Editing a minibinder against immunity protein Imm1

The target is immunity protein Imm1 from Gammaproteobacteria.

Target sequence: MNTILGGYILDADSVRQQLPAVFDPNYSTIMNVLSSLKEANGVIGLRCQPEPEAGPYELMLYSDDGNFLLMLNEFDEDGDSSVRSINKSGSDSSLISILGDLYSAKSITRDFQLVCSIFKAFAATGNVSELLMN

Starting binder sequence: MPRVEAERVIAADGRPIYRFRRDDGRWVEVPEEDVRSAFAFPDRTVKVRDDDGTPYLARLREDAR

A model of the two together, with the target as the first chain:
Amino acid sequence: MNTILGGYILDADSVRQQLPAVFDPNYSTIMNVLSSLKEANGVIGLRCQPEPEAGPYELMLYSDDGNFLLMLNEFDEDGDSSVRSINKSGSDSSLISILGDLYSAKSITRDFQLVCSIFKAFAATGNVSELLMN
Amino acid sequence: MPRVEAERVIAADGRPIYRFRRDDGRWVEVPEEDVRSAFAFPDRTVKVRDDDGTPYLARLREDAR
Repeated sequence: MNTILGGYILDADSVRQQLPAVFDPNYSTIMNVLSSLKEANGVIGLRCQPEPEAGPYELMLYSDDGNFLLMLNEFDEDGDSSVRSINKSGSDSSLISILGDLYSAKSITRDFQLVCSIFKAFAATGNVSELLMN
Repeated sequence: MPRVEAERVIAADGRPIYRFRRDDGRWVEVPEEDVRSAFAFPDRTVKVRDDDGTPYLARLREDAR
């Protein structure tokens, strides 16, 4: 599986400061790049290249004020795109702002180690456990 | 999948938005999360679906700041 790692940090003026794109990054590179968003706002993604015919093809991290939103984009059986996210148990209906848009708190984590684990799983297998993202 | 180029337009609230035009003259706005996804990667390309469910491969034109 070949991938591209890319992303950007948002500076104090909300201007995108692009991170260098890395083709076929190893785990150390992925973890180092992810650490850029531990305490900063921005976006990091890991995208399959070429895209598979079916299944997950892109894992995105959106970071805002220590809140992490993960989205796993995938092709379904019909070839249409769909998205999986973290889905915490419970009845929390609150909304959290991520980079200007509102998302369910069920889909958001503050656990950076979980973010790292999810990116490692995607990089290793091309997928993430449906127990974690559904 | 049709390939399109999405233009950058400043909305009334001052936010940049990205949109492209269908062959029938209708505009399709690229959702903000797809914009964020596109700008993570060098080709600035993202898959966008219109209201009818038709998929497009949209390339966002370079950001004019």

Every structure and binding outcome described here is computed rather than measured.

The first candidate, with binder edits F39→Q and R49→K, is predicted to grip the target about as firmly as the starting design. On the binder's helix, Q39 lies against target Y8 and R16 as the phenylalanine does, and adds a hydrogen bond to that arginine. In the fourth strand, K49 trades a salt bridge with target D80 for a hydrogen bond to the backbone of target S81. Neither edit is kept.

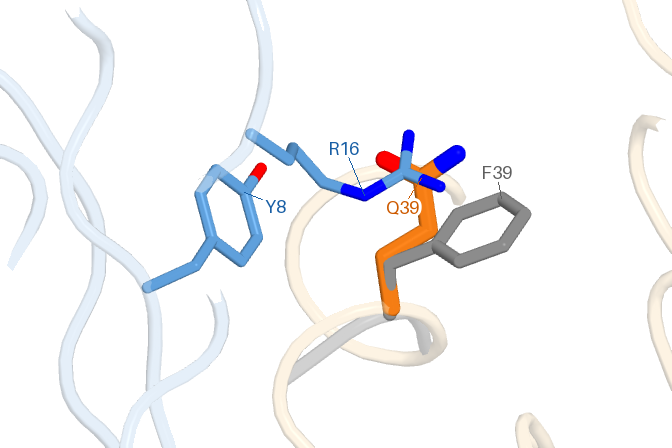
F39→Q beside target Y8 and R16, with the old side chain gray, the new one orange and target residues blue. These views use one predicted model apiece and draw its polar contacts as dashes; the text goes by what most predictions agree on, which may be fewer bonds.

For F39→Q paired with P55→R, the computed binding outlook is positive. Q39 behaves as before. In the fifth strand, where proline has no lasting contact, R55 reaches target D80 and hydrogen-bonds to target S81 and the backbone of target G79. A long, positive side chain plausibly suits this acidic stretch, although neither edit is tested alone. Both carry forward.

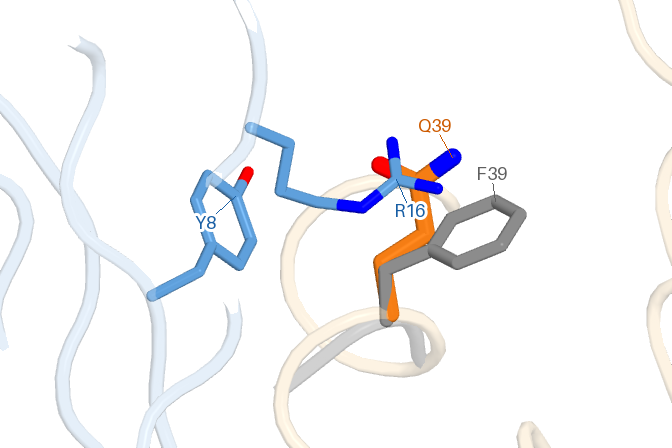
F39→Q with target Y8 and R16.

The prediction for F41→Q with D43→Q is, in short, far worse. In the best design so far, the loop residue F41 rests on target I4, G6, G45, R47 and M60, while binder D43 forms a salt bridge with target R47. Glycines have no side chain, so they probably leave a hollow for the ring. With both ring and charge removed, the candidate cannot be placed reliably on the target and is dropped.

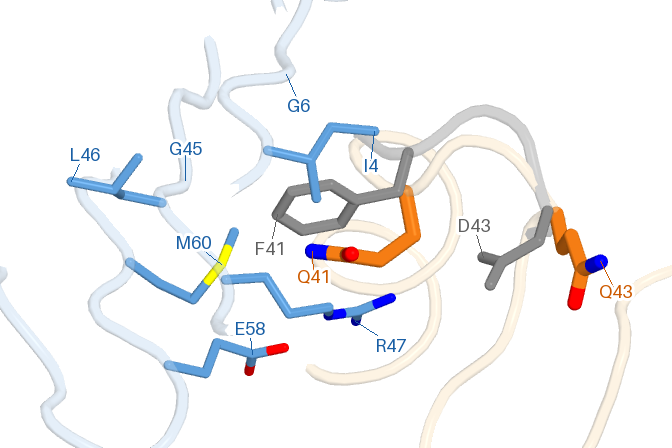
F41→Q and D43→Q laid onto the earlier design's pose, near target I4, G6, G45, R47 and M60.

Modelling F41→A with R44→E suggests much poorer binding. Reversing the charge at loop position 44 could relieve repulsion from target R16, but alanine leaves most of the phenylalanine's space empty. No trustworthy bound arrangement emerges. Loss of the ring, shared with the previous candidate, is a suspected cause.

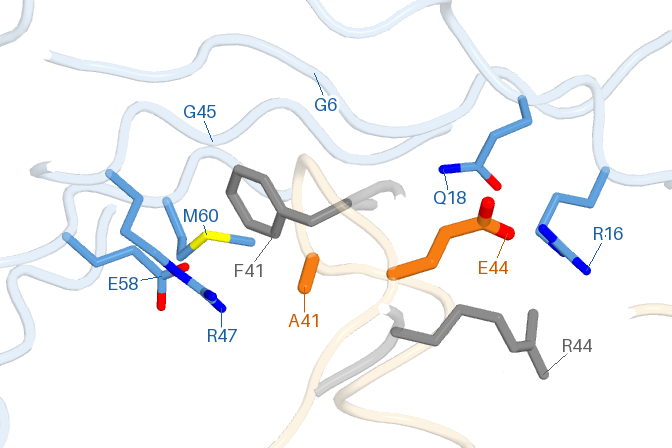
F41→A and R44→E among target G6, R16, G45, R47 and M60.

Following A40→T and K47→Y, the binder is expected to bind far less tightly, and its placement is again uncertain. Binder A40 makes a backbone-to-backbone hydrogen bond with target G7, a close approach that a branched threonine may crowd. In the fourth strand, tyrosine cannot reproduce the salt bridge from binder K47 to target E51. Either edit could be responsible, and both are discarded.

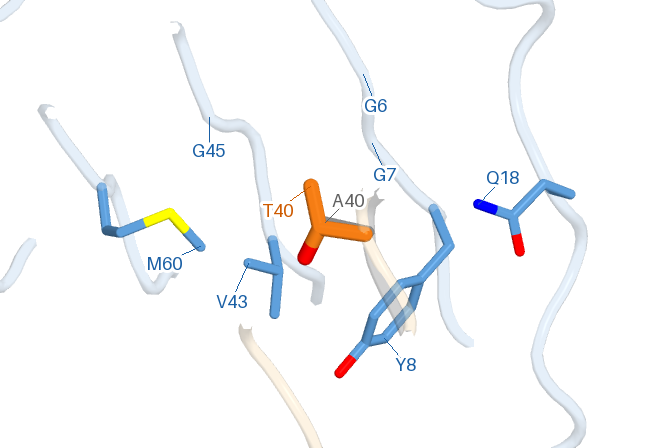
A40→T near target G6, G7, Y8 and Q18.

With D34→A and V46→T, predicted affinity goes up. Helix position 34 has no stable target contact before or after, and T46 in the fourth strand only grazes target R47. Nearby, binder E33 gains a backbone hydrogen bond to target Y62 and contact with target Y103, so the benefit may be indirect. This becomes the best design so far.

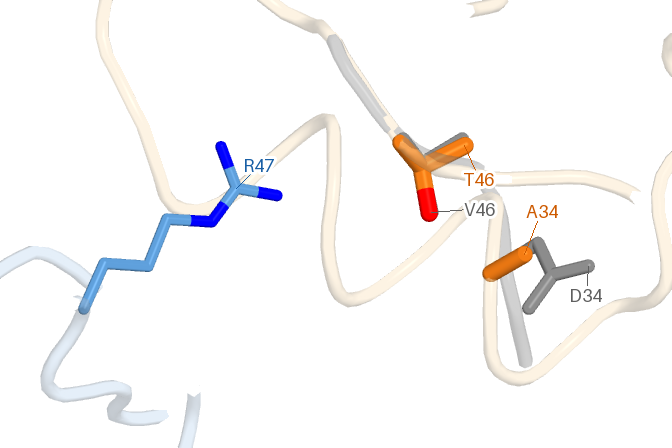
V46→T and D34→A, shown with target R47.

A38→S yields a binder predicted to hold the target less firmly than the best design so far. The helical alanine just brushes target R47, whereas serine makes no lasting contact. Binder E33 loses its hold on target Y103, and binder A40 a backbone hydrogen bond to target Q18, despite new contacts elsewhere. Serine favors helices less than alanine does and may unsettle this one. A38 stays.

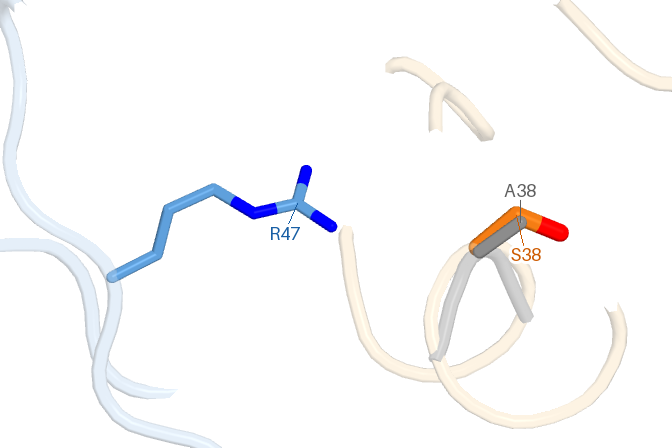
A38→S beside target R47.

For E32→T, the modelled outlook is favorable. Both side chains at this helix position barely reach target D101, so removing a negative charge near that aspartate may ease repulsion. Binder E33 also shifts its packing from target Y103 to target Y62, giving up its backbone hydrogen bond to the latter. T32 joins the best design so far.

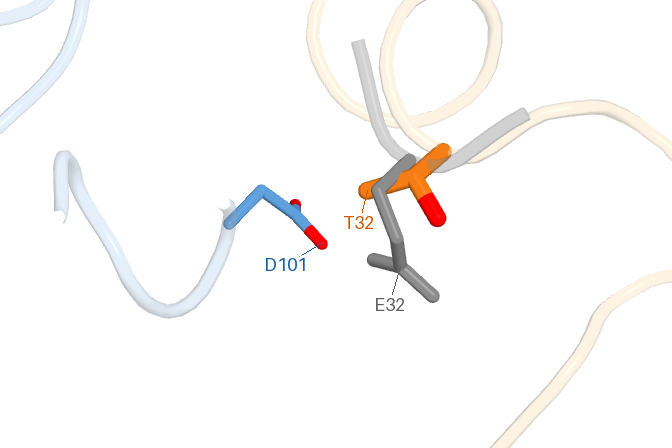
E32→T beside target D101.

Summed up briefly, E33→Q with F41→L is far worse in predicted binding. On the helix, Q33 preserves the glutamate's contacts with target Y62, M71 and Y103. L41 retains target I4 and R47 but no longer reaches target G6, G45, L46 or M60, and binder R36 loses its hydrogen bond to target Y103. The edits are not separated, but the lost packing suggests that position 41 needs a broad, flat ring as well as hydrophobicity. Neither is kept.

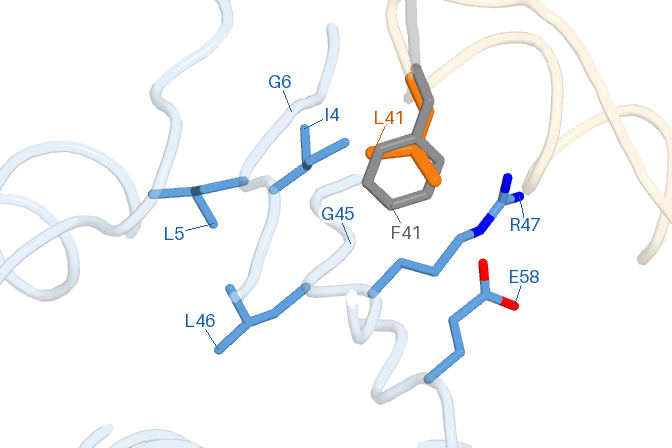
F41→L among target I4, G6, G45, L46 and R47.

Evaluating R44→L with L57→R suggests unchanged binding in the model. L44 removes a positive charge near target R16 and settles against target I4 and R47. In the fifth strand, previously unengaged position 57 gains a salt bridge to target E51 but approaches the like charge of target R47. Binder D43 loses its salt bridge, so gains and losses may cancel. The candidate is set aside.

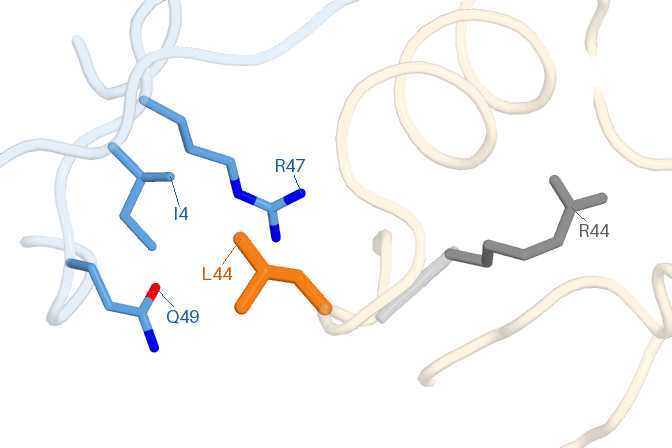
R44→L near target I4, R47 and Q49, with the old binder laid onto the new pose.

After E33→A and L57→R, the binder is expected to bind about as tightly as the best design so far. A33 loses the hydrogen bond to target Y103, but still touches target M71 and bonds to target Y62 through its own backbone. R57 again pairs with target E51. The binder's glutamate appears dispensable, unless the new salt bridge masks its loss. Neither edit carries forward.

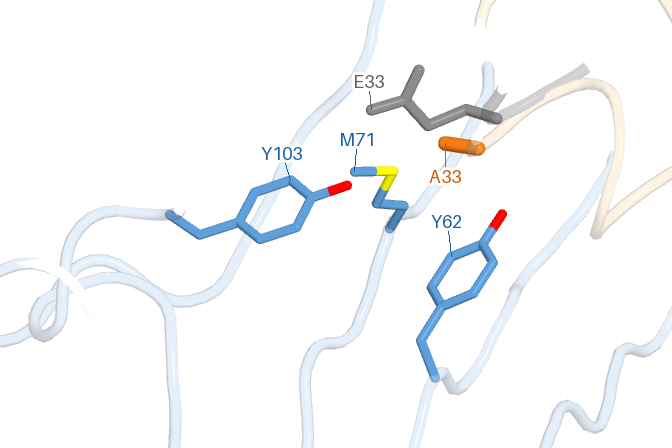
E33→A with target Y62, M71 and Y103.

With R44→L alone, predicted affinity stays flat. Leucine again exchanges the charge near target R16 for packing against target I4 and R47. The rest of the binder loop seems to pay for this, as F41 parts from target M60, P42 from target A21, and D43 from its salt bridge with target R47. R44 remains.

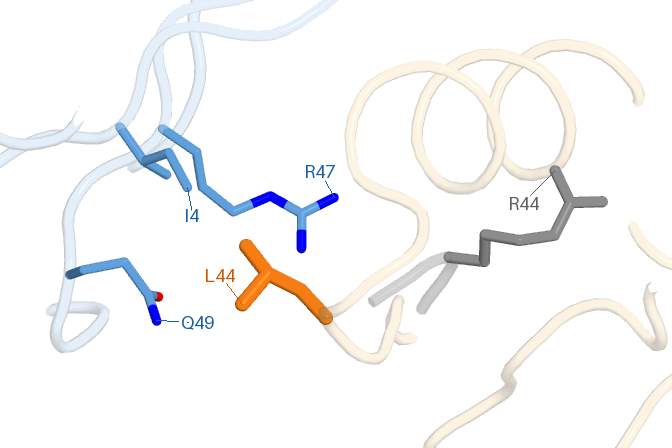
R44→L with target I4, R47 and Q49, the old binder superimposed on the new pose.

A38→W gives a binder with a much weaker predicted grip. The alanine's light touch on target R47 disappears, and tryptophan finds no steady partner on the target. The contacts do not explain so large a drop. Since serine also does poorly, the helix may need a residue here that is both small and nonpolar, and alanine is retained.

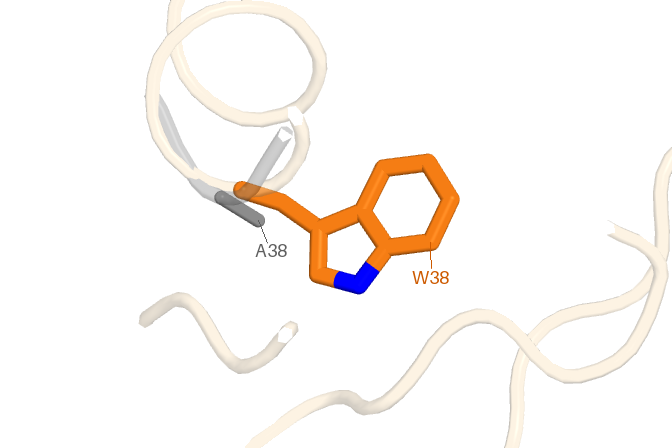
A38→W, with no target residue close enough to be drawn.

The computed outlook for Q39→L with A40→S is neutral. L39 keeps the packing against target Y8 and R16 and the backbone hydrogen bond to target Q18, while S40 keeps the backbone bond to target G7. Reliance on the main chain may explain why these helix positions accept the new side chains. The edits are not adopted.

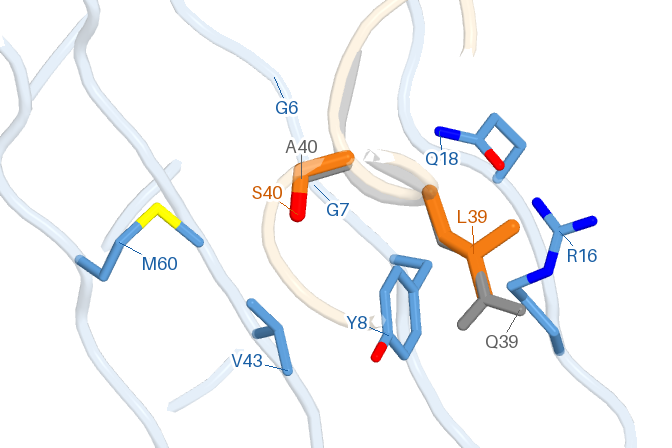
A40→S and Q39→L near target G7, Y8, R16 and Q18.

In a word, the prediction for R49→K alone is neutral. The arginine only skims target D80 in the best design so far, and lysine forms a salt bridge with it. Such pairs often add little where water competes for the charges, which may apply here. R49 stays.

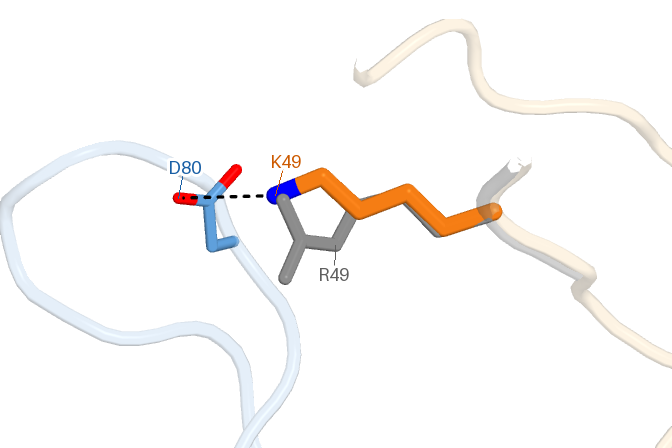
R49→K beside target D80.

Modelling P16→V with R19→V points to poorer binding. Both positions lie in the binder's second strand, without stable target contacts before or after. Binder E33 moves its packing from target Y62 to target Y103, and binder F41 loses target L46. An effect through the binder's fold is possible, but the contacts leave the cause unclear, and the edits are dropped.

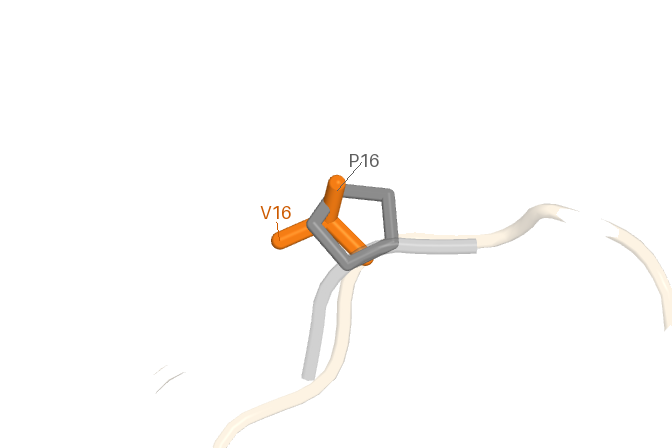
P16→V, with no target residue near enough to be shown.

The best design overall carries E32→T, D34→A, F39→Q, V46→T and P55→R. It is predicted to bind far better than the starting design, with a confidently modelled interface.

Final binder sequence: MPRVEAERVIAADGRPIYRFRRDDGRWVEVPTEAVRSAQAFPDRTTKVRDDDGTRYLARLREDAR

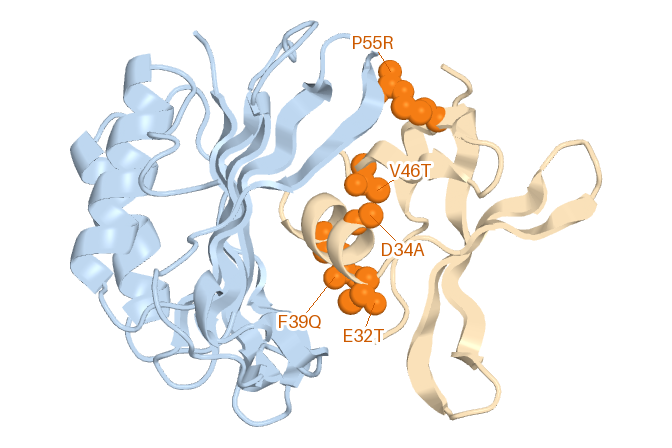
The final complex, with the target pale blue, the binder pale orange and side chains that differ from the start as orange spheres.

Against this target, the predictions favor a binder anchored by its helix and the following loop. Binder F41 supplies an aromatic ring over target G6 and G45, and every candidate replacing it fares far worse, though always alongside another edit. Binder R36 and S37, never edited, supply a long positive side chain for target Y62, L99, D101 and Y103, and a small hydroxyl for target R47 and E58. A small residue at binder position 40 preserves the backbone bond to target G7, while position 39 accepts phenylalanine, glutamine or leucine. Acidic D43 and basic K47 on the binder complement target R47 and E51.

Around this core, the favored binder has an uncharged T32 near target D101, A34 together with T46, and R55 reaching the backbone of target G79. The predictions argue against serine or tryptophan at binder position 38, A40→T combined with K47→Y, and P16→V combined with R19→V. They show no clear reward for extra salt bridges from binder positions 49 and 57, or for leucine at 44.